Researcher: The target is a MoaF-like domain-containing protein from Flammeovirgaceae: MNKKDLAGKTLVYAYDNGESYQLDFEEKLVKWTCIAGSAKGYSGTEIYDFAEVAPDILFVSWLEKSREVVSAVFNLNTMKVFCSYVYEMEKHQWEGKIISFSGR

The starting nanobody, numbered sequentially along its chain, is: QVQLVESGGGLVQPGGSLRLSCAASGFTFSKYDMAWFRQAPGKEREGVSWLRSSDGYTTYVDSVKDRFTISRHNANNTVYLQMNMLKPEDTAIYYCAAARPIRLRRLLENMEYWGQGTQVTVSS

This is the structural model for those sequences.
Amino acid sequence: MNKKDLAGKTLVYAYDNGESYQLDFEEKLVKWTCIAGSAKGYSGTEIYDFAEVAPDILFVSWLEKSREVVSAVFNLNTMKVFCSYVYEMEKHQWEGKIISFSGR
Amino acid sequence: QVQLVESGGGLVQPGGSLRLSCAASGFTFSKYDMAWFRQAPGKEREGVSWLRSSDGYTTYVDSVKDRFTISRHNANNTVYLQMNMLKPEDTAIYYCAAARPIRLRRLLENMEYWGQGTQVTVSS
Repeated sequence: MNKKDLAGKTLVYAYDNGESYQLDFEEKLVKWTCIAGSAKGYSGTEIYDFAEVAPDILFVSWLEKSREVVSAVFNLNTMKVFCSYVYEMEKHQWEGKIISFSGR
Repeated sequence: QVQLVESGGGLVQPGGSLRLSCAASGFTFSKYDMAWFRQAPGKEREGVSWLRSSDGYTTYVDSVKDRFTISRHNANNTVYLQMNMLKPEDTAIYYCAAARPIRLRRLLENMEYWGQGTQVTVSS
């Protein structure tokens, strides 16, 4: 799987901390939307990096215009997500579940 | 004593505009992030806009994007919210808030100072 294969797909996931997100992929850009949590209703569109690091294990990362760095691993075999968020000198790591991965 | 005093609320027709002002005092204004929140009847308080002090970065909740503009005027210690193309769904009490530099995903939880709010009503 490469970025062309990702284009048009939507990924929905929820972290154990109560935050939930939707990612809408294009070939070069990803739109993230917070659908639950304290940032609900905010979104952004960012240039992203992608690698399928093992069969059905996706590593996605991007820099947000707010200067947060997001790195996430989506394991489609287990339907689990793991993420790291970095802002300034703060780092946060959370786990969660993949709700859906769908598209054309 | 820190004070945030909102003004400029009122009744406006759908499609109309309002400019909210928030006069700040009692802290070093240029070093604080400023934000607007709103609370509609029966709803939780939600973020509307954030303006970061370090570089002037602004962001908006999707429901107001391209209609609302946050700005600051450091000489007058005032932050503004220009609200255009107002909809009935924008009806709420609007709050000005301030904090030392924070991250977007923690805006509500990390606000240090709040104004008393100003009512905006959008009705035909």

Modeller: Every structure and binding effect here is a computed prediction, presumably a sensible guess, and none is measured.

Researcher: What does changing the binder's serine 54 to arginine do? This CDR2 serine only grazes target Arg67.

Modeller: The mutant is predicted to bind much worse, with no reliable placement on the target. Repulsion from Arg67 is a plausible cause.

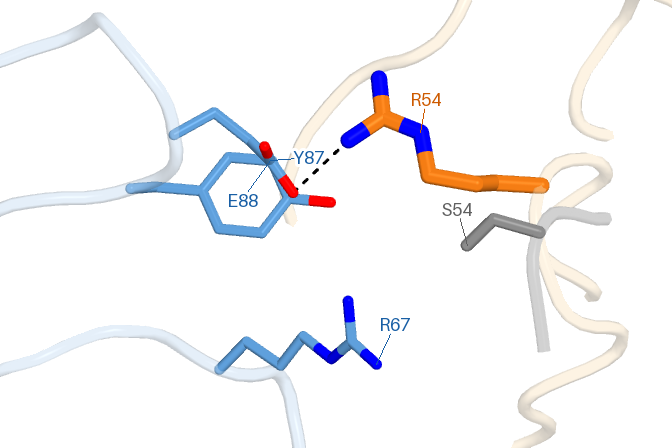
Serine 54 to arginine near target Arg67, Tyr87 and Glu88, with the old side chain gray, the new one orange and target residues blue. The close-ups each come from a single predicted structure, whose polar contacts are dashed; the description keeps to bonds found in a majority of the models.

Researcher: And isoleucine 102 to serine, in CDR3? The isoleucine brushes target Tyr87.

Modeller: That is predicted to be very damaging, leaving the pose uncertain. Despite its light contact, this position may need a nonpolar side chain.

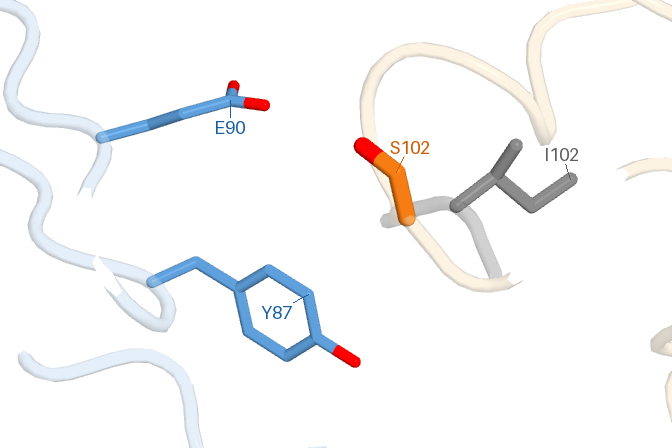
Isoleucine 102 to serine, overlaid on the baseline pose near target Tyr87 and Glu90.

Researcher: What about isoleucine 102 to valine, at that same spot?

Modeller: It is predicted to boost binding greatly and becomes the baseline. Valine still only brushes Tyr87, but binder Asp62 gains a salt bridge to target Lys31, and binder Ser49 and Leu107 gain backbone hydrogen bonds to target Tyr42 and Ser38, respectively. A smaller, still branched hydrophobe may let the binder seat better.

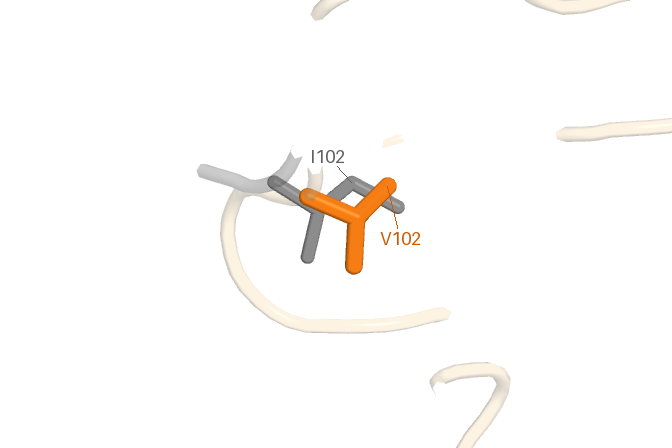
Isoleucine 102 to valine, with no target residue close enough to draw.

Researcher: Next, serine 54 to threonine with leucine 108 to histidine? The serine grazes target Arg67, and the CDR3 leucine makes a backbone hydrogen bond to target Ser38.

Modeller: The pair is predicted to diminish binding sharply. No dependable complex emerges to show which mutation is responsible.

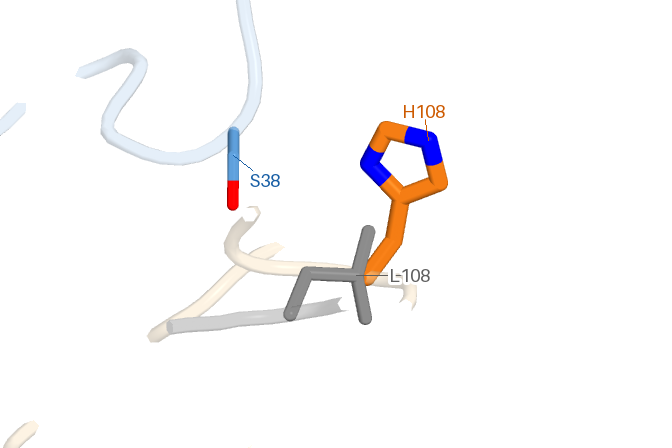
Leucine 108 to histidine, overlaid on the baseline pose beside target Ser38.

Researcher: How about threonine 59 to aspartate, where CDR2 rests against target Tyr42?

Modeller: It is predicted to bind far worse, without a settled pose. Placing a negative charge against an aromatic ring is probably costly.

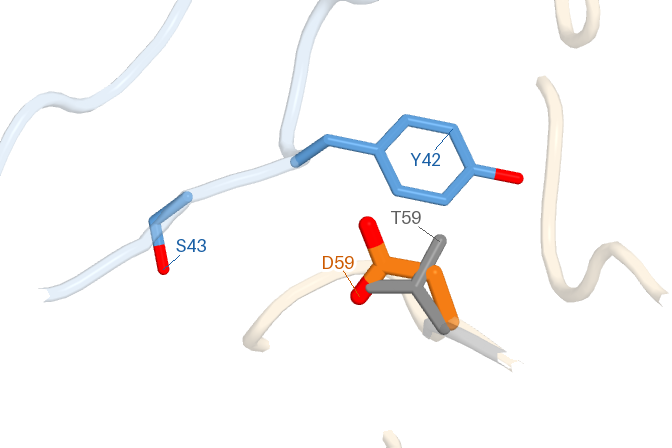
Threonine 59 to aspartate, overlaid on the baseline pose near target Tyr42 and Ser43.

Researcher: Consider tyrosine 57 to serine, valine 102 to lysine, leucine 107 to tyrosine and glutamate 109 to leucine. In that order, the old residues touch target Lys65 and Ser66, graze Tyr87, contact Ser38 and Tyr42, and graze Ser38.

Modeller: Together they are predicted to be severely damaging. The pose is unresolved, so lost packing and added charge or bulk remain only candidate causes.

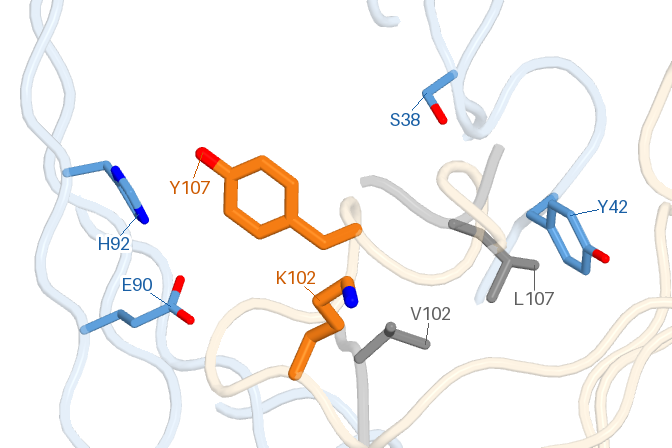
Leucine 107 to tyrosine and valine 102 to lysine, overlaid on the baseline pose near target Ser38, Tyr42, Glu90 and His92.

Researcher: What of tyrosine 57 to phenylalanine, arginine 103 to serine, arginine 105 to histidine and leucine 107 to isoleucine? Positions 57 and 107 sit as before. Both CDR3 arginines form salt bridges with target Glu68. Arg103 also touches target Tyr87, while Arg105 engages target Tyr21, Glu64 and Tyr85.

Modeller: This mutant is predicted to bind better and becomes the baseline. His105 hydrogen-bonds to target Tyr21, Glu64 and Glu68 and nestles against Trp32 and Tyr85. Ser103 hydrogen-bonds to Glu68, Phe57 keeps its packing, and Ile107 adds target Ala39. Histidine may suit this aromatic, acidic pocket, though no single mutation can take the credit.

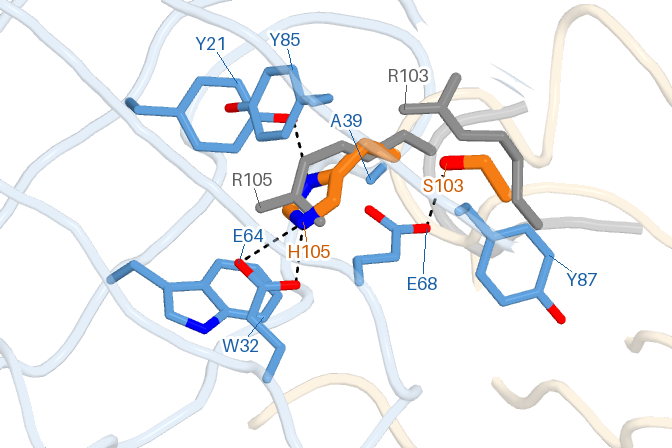
Arginine 105 to histidine and arginine 103 to serine among target Tyr21, Trp32, Glu64, Glu68 and Tyr87.

Researcher: And valine 102 to serine with leucine 104 to valine? Val102 brushes target Tyr87, while Leu104 lies against target Tyr42 and makes a backbone hydrogen bond to Glu68.

Modeller: They are predicted to diminish binding greatly. Those contacts survive, but binder Ser103, His105 and Arg106 lose contacts with target Tyr87, Glu68 and Ser38, respectively, suggesting that CDR3 shifts.

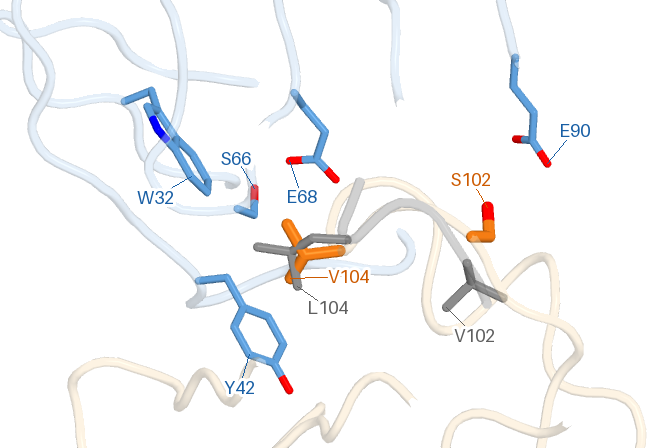
Leucine 104 to valine and valine 102 to serine near target Trp32, Tyr42, Glu68 and Glu90.

Researcher: Take arginine 52 to glycine, phenylalanine 57 to methionine, leucine 104 to isoleucine and leucine 108 to methionine. In CDR2, Arg52 hydrogen-bonds to target Tyr87 and the Ser66 backbone. The others rest against target Lys65 and Ser66, Tyr42, and Ser38, respectively.

Modeller: The mutant is predicted to bind much worse. Gly52 has no lasting contact, Met57 keeps only Lys65, and Ile104 and His105 lose their bonds to target Glu68. These losses seem to outweigh Ile104 reaching target Trp32 and Met108 adding a backbone bond to Ser38.

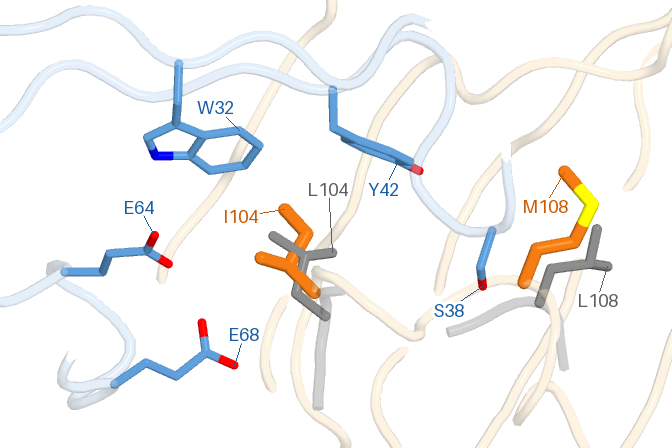
Leucine 104 to isoleucine and leucine 108 to methionine near target Trp32, Ser38 and Tyr42.

Researcher: What about phenylalanine 57 to serine alone, where the ring covers target Lys65 and Ser66?

Modeller: That is predicted to be highly damaging. Serine makes no stable contact, and the salt bridges from binder Asp55 to target Arg67 and binder Asp62 to target Lys31 disappear. The ring probably braces CDR2 against this target loop.

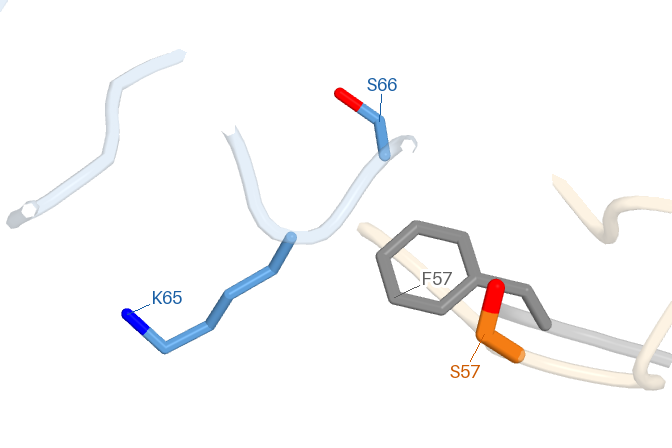
Phenylalanine 57 to serine beside target Lys65 and Ser66.

Researcher: Now phenylalanine 57 to tyrosine, leucine 104 to tyrosine, histidine 105 to phenylalanine and glutamate 109 to serine? Phe57 covers that loop, Leu104 meets target Tyr42, His105 fills the acidic pocket, and Glu109 bonds to target Ser38 near Glu19.

Modeller: The set is predicted to bind far worse, with no trustworthy pose. Phenylalanine cannot supply histidine's hydrogen bonds, and Tyr104 may be too large, but neither effect is isolated.

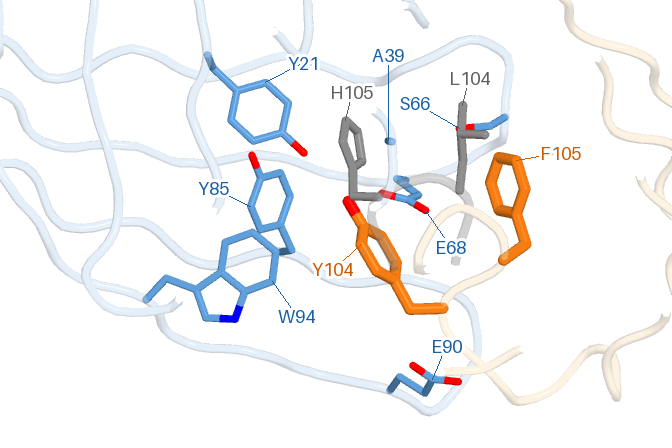
Histidine 105 to phenylalanine and leucine 104 to tyrosine, overlaid on the baseline pose near target Tyr21, Glu68 and Tyr85.

Researcher: How about arginine 52 to lysine, phenylalanine 57 to alanine, valine 102 to isoleucine and serine 103 to threonine? Arg52 and Phe57 hold target Ser66, Val102 grazes target Tyr87, and Ser103 bonds to target Glu68.

Modeller: They are predicted to diminish binding severely, and the placement is unclear. Removing the ring and restoring Ile102 are plausible causes, given the single mutants at those positions.

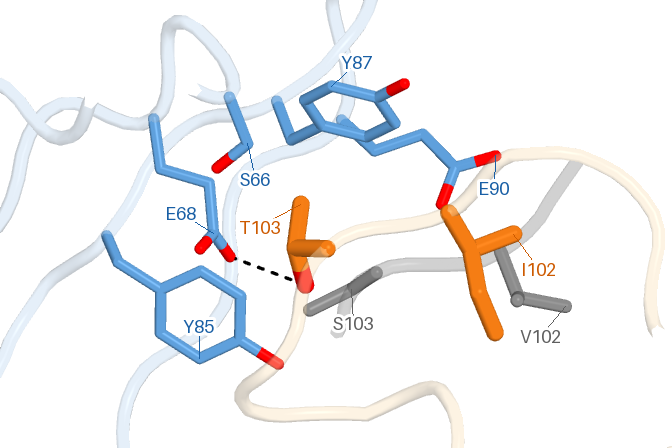
Serine 103 to threonine and valine 102 to isoleucine near target Glu68, Tyr85 and Tyr87.

Researcher: And serine 103 to glycine? The serine bonds to target Glu68 and leans on Tyr87.

Modeller: It is predicted to be tolerated, with about the same binding, so the baseline keeps serine. Glycine only skims target Glu68, Tyr85 and Tyr87, while binder His105 switches to a backbone hydrogen bond with Glu68. The serine hydroxyl appears dispensable.

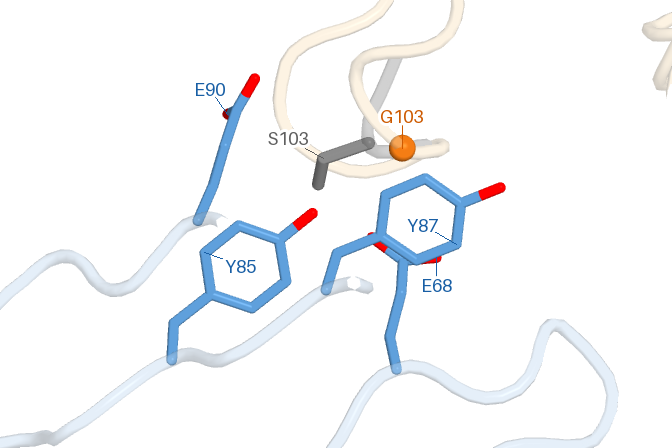
Serine 103 to glycine near target Glu68, Tyr85 and Tyr87.

Researcher: What about arginine 52 to lysine with leucine 108 to arginine? Arg52 bonds to target Ser66 and Tyr87, and Leu108 contacts target Ser38.

Modeller: The pair is predicted to be advantageous and joins the baseline. Lys52 keeps Ser66 and trades Tyr87 for a salt bridge with target Glu88, while Arg108 retains Ser38. Binder Arg106 gains a salt bridge to target Glu19, although Asp62 loses its own. Better pairing with the target's acids may explain the joint gain.

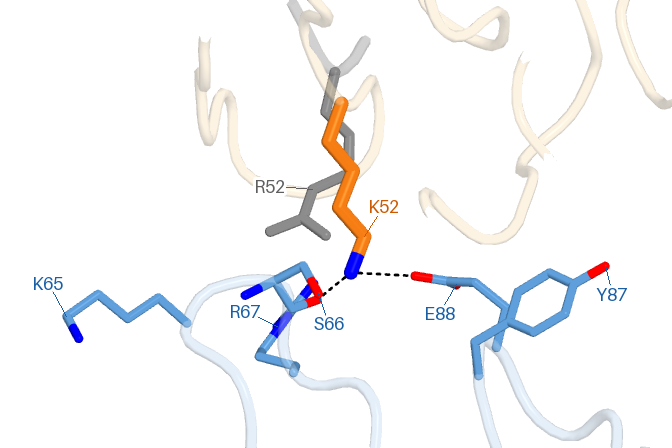
Arginine 52 to lysine near target Ser66, Arg67, Tyr87 and Glu88.

Researcher: Consider lysine 52 to leucine, serine 103 to threonine, arginine 106 to tyrosine and glutamate 109 to tyrosine. The old residues bond to target Glu88, Glu68, Glu19 and Ser38, respectively.

Modeller: This is predicted to be very damaging, yielding no convincing complex. Removing the positive partners of Glu88 and Glu19 may contribute.

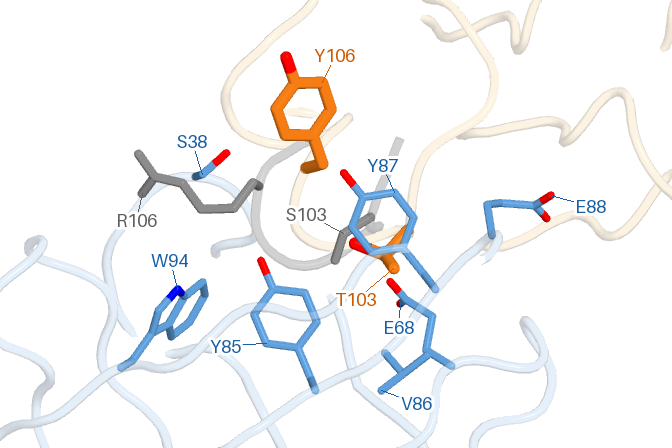
Serine 103 to threonine and arginine 106 to tyrosine, overlaid on the baseline pose near target Ser38, Glu68, Tyr87 and Trp94.

Researcher: And aspartate 55 to leucine, proline 101 to serine, serine 103 to arginine and asparagine 110 to tyrosine? The first three contact target Arg67, Glu88 and Glu68, respectively, while Asn110 has no regular partner.

Modeller: The mutant is predicted to bind much worse and cannot be placed reliably. Losing the Asp55 salt bridge or proline's rigidity could matter.

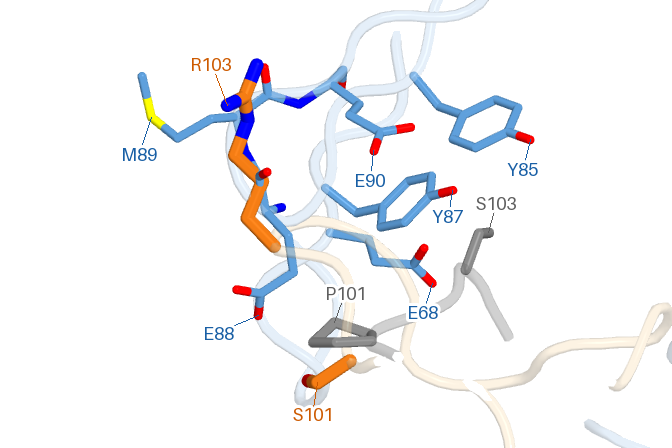
Serine 103 to arginine and proline 101 to serine, overlaid on the baseline pose near target Glu68, Tyr87 and Glu88.

Researcher: What of leucine 104 to proline with arginine 108 to leucine? Leu104 touches target Trp32 and Tyr42 and makes a backbone bond to Glu68, while Arg108 contacts target Ser38.

Modeller: They are predicted to diminish binding greatly, leaving the pose in doubt. Proline, which lacks a backbone NH, is the likelier cause, since earlier baselines accommodate Leu108.

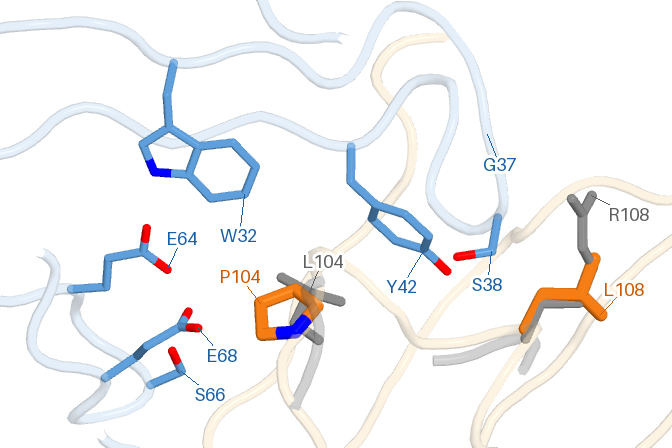
Leucine 104 to proline and arginine 108 to leucine near target Trp32, Ser38, Tyr42 and Glu68.

Researcher: Which design comes out best overall?

Modeller: The baseline carrying Lys52, Phe57, Val102, Ser103, His105, Ile107 and Arg108 is predicted to bind far better than the start, with a confidently modelled interface: QVQLVESGGGLVQPGGSLRLSCAASGFTFSKYDMAWFRQAPGKEREGVSWLKSSDGFTTYVDSVKDRFTISRHNANNTVYLQMNMLKPEDTAIYYCAAARPVSLHRIRENMEYWGQGTQVTVSS

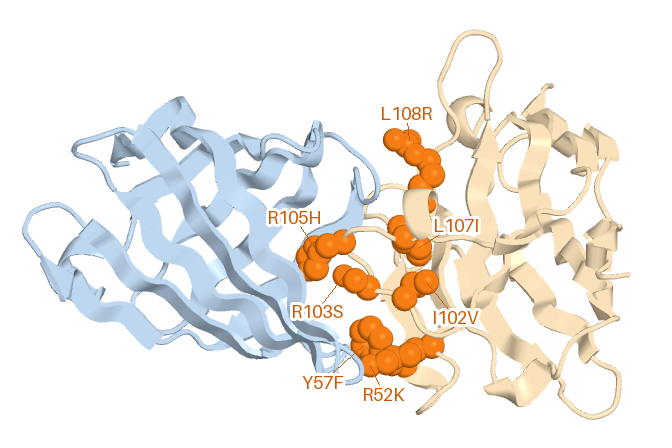
The final complex, with the target pale blue, the binder pale orange and side chains that differ from the start as orange spheres.

Researcher: What does this target want from a binder?

Modeller: In CDR3, the predictions favor valine at 102, a small residue at 103, leucine at 104 against target Trp32 and Tyr42, and a hydrogen-bonding side chain at 105 facing target Tyr21 and Glu64. Binder residues 106 to 109 hold target Ser38 through backbone hydrogen bonds.

In CDR2, they favor an aromatic ring at 57 and uncharged threonine at 59, with framework Val61 and Asp62 meeting the target strand around Tyr42. Binder Lys52, Asp55 and Arg106 complement the charges of target Glu88, Arg67 and Glu19.

Single mutants argue against arginine at 54, aspartate at 59, and serine at 57 or 102. Replacing Leu104, making 105 nonpolar or removing those salt bridges also looks unfavorable, though that evidence comes only from combined mutations.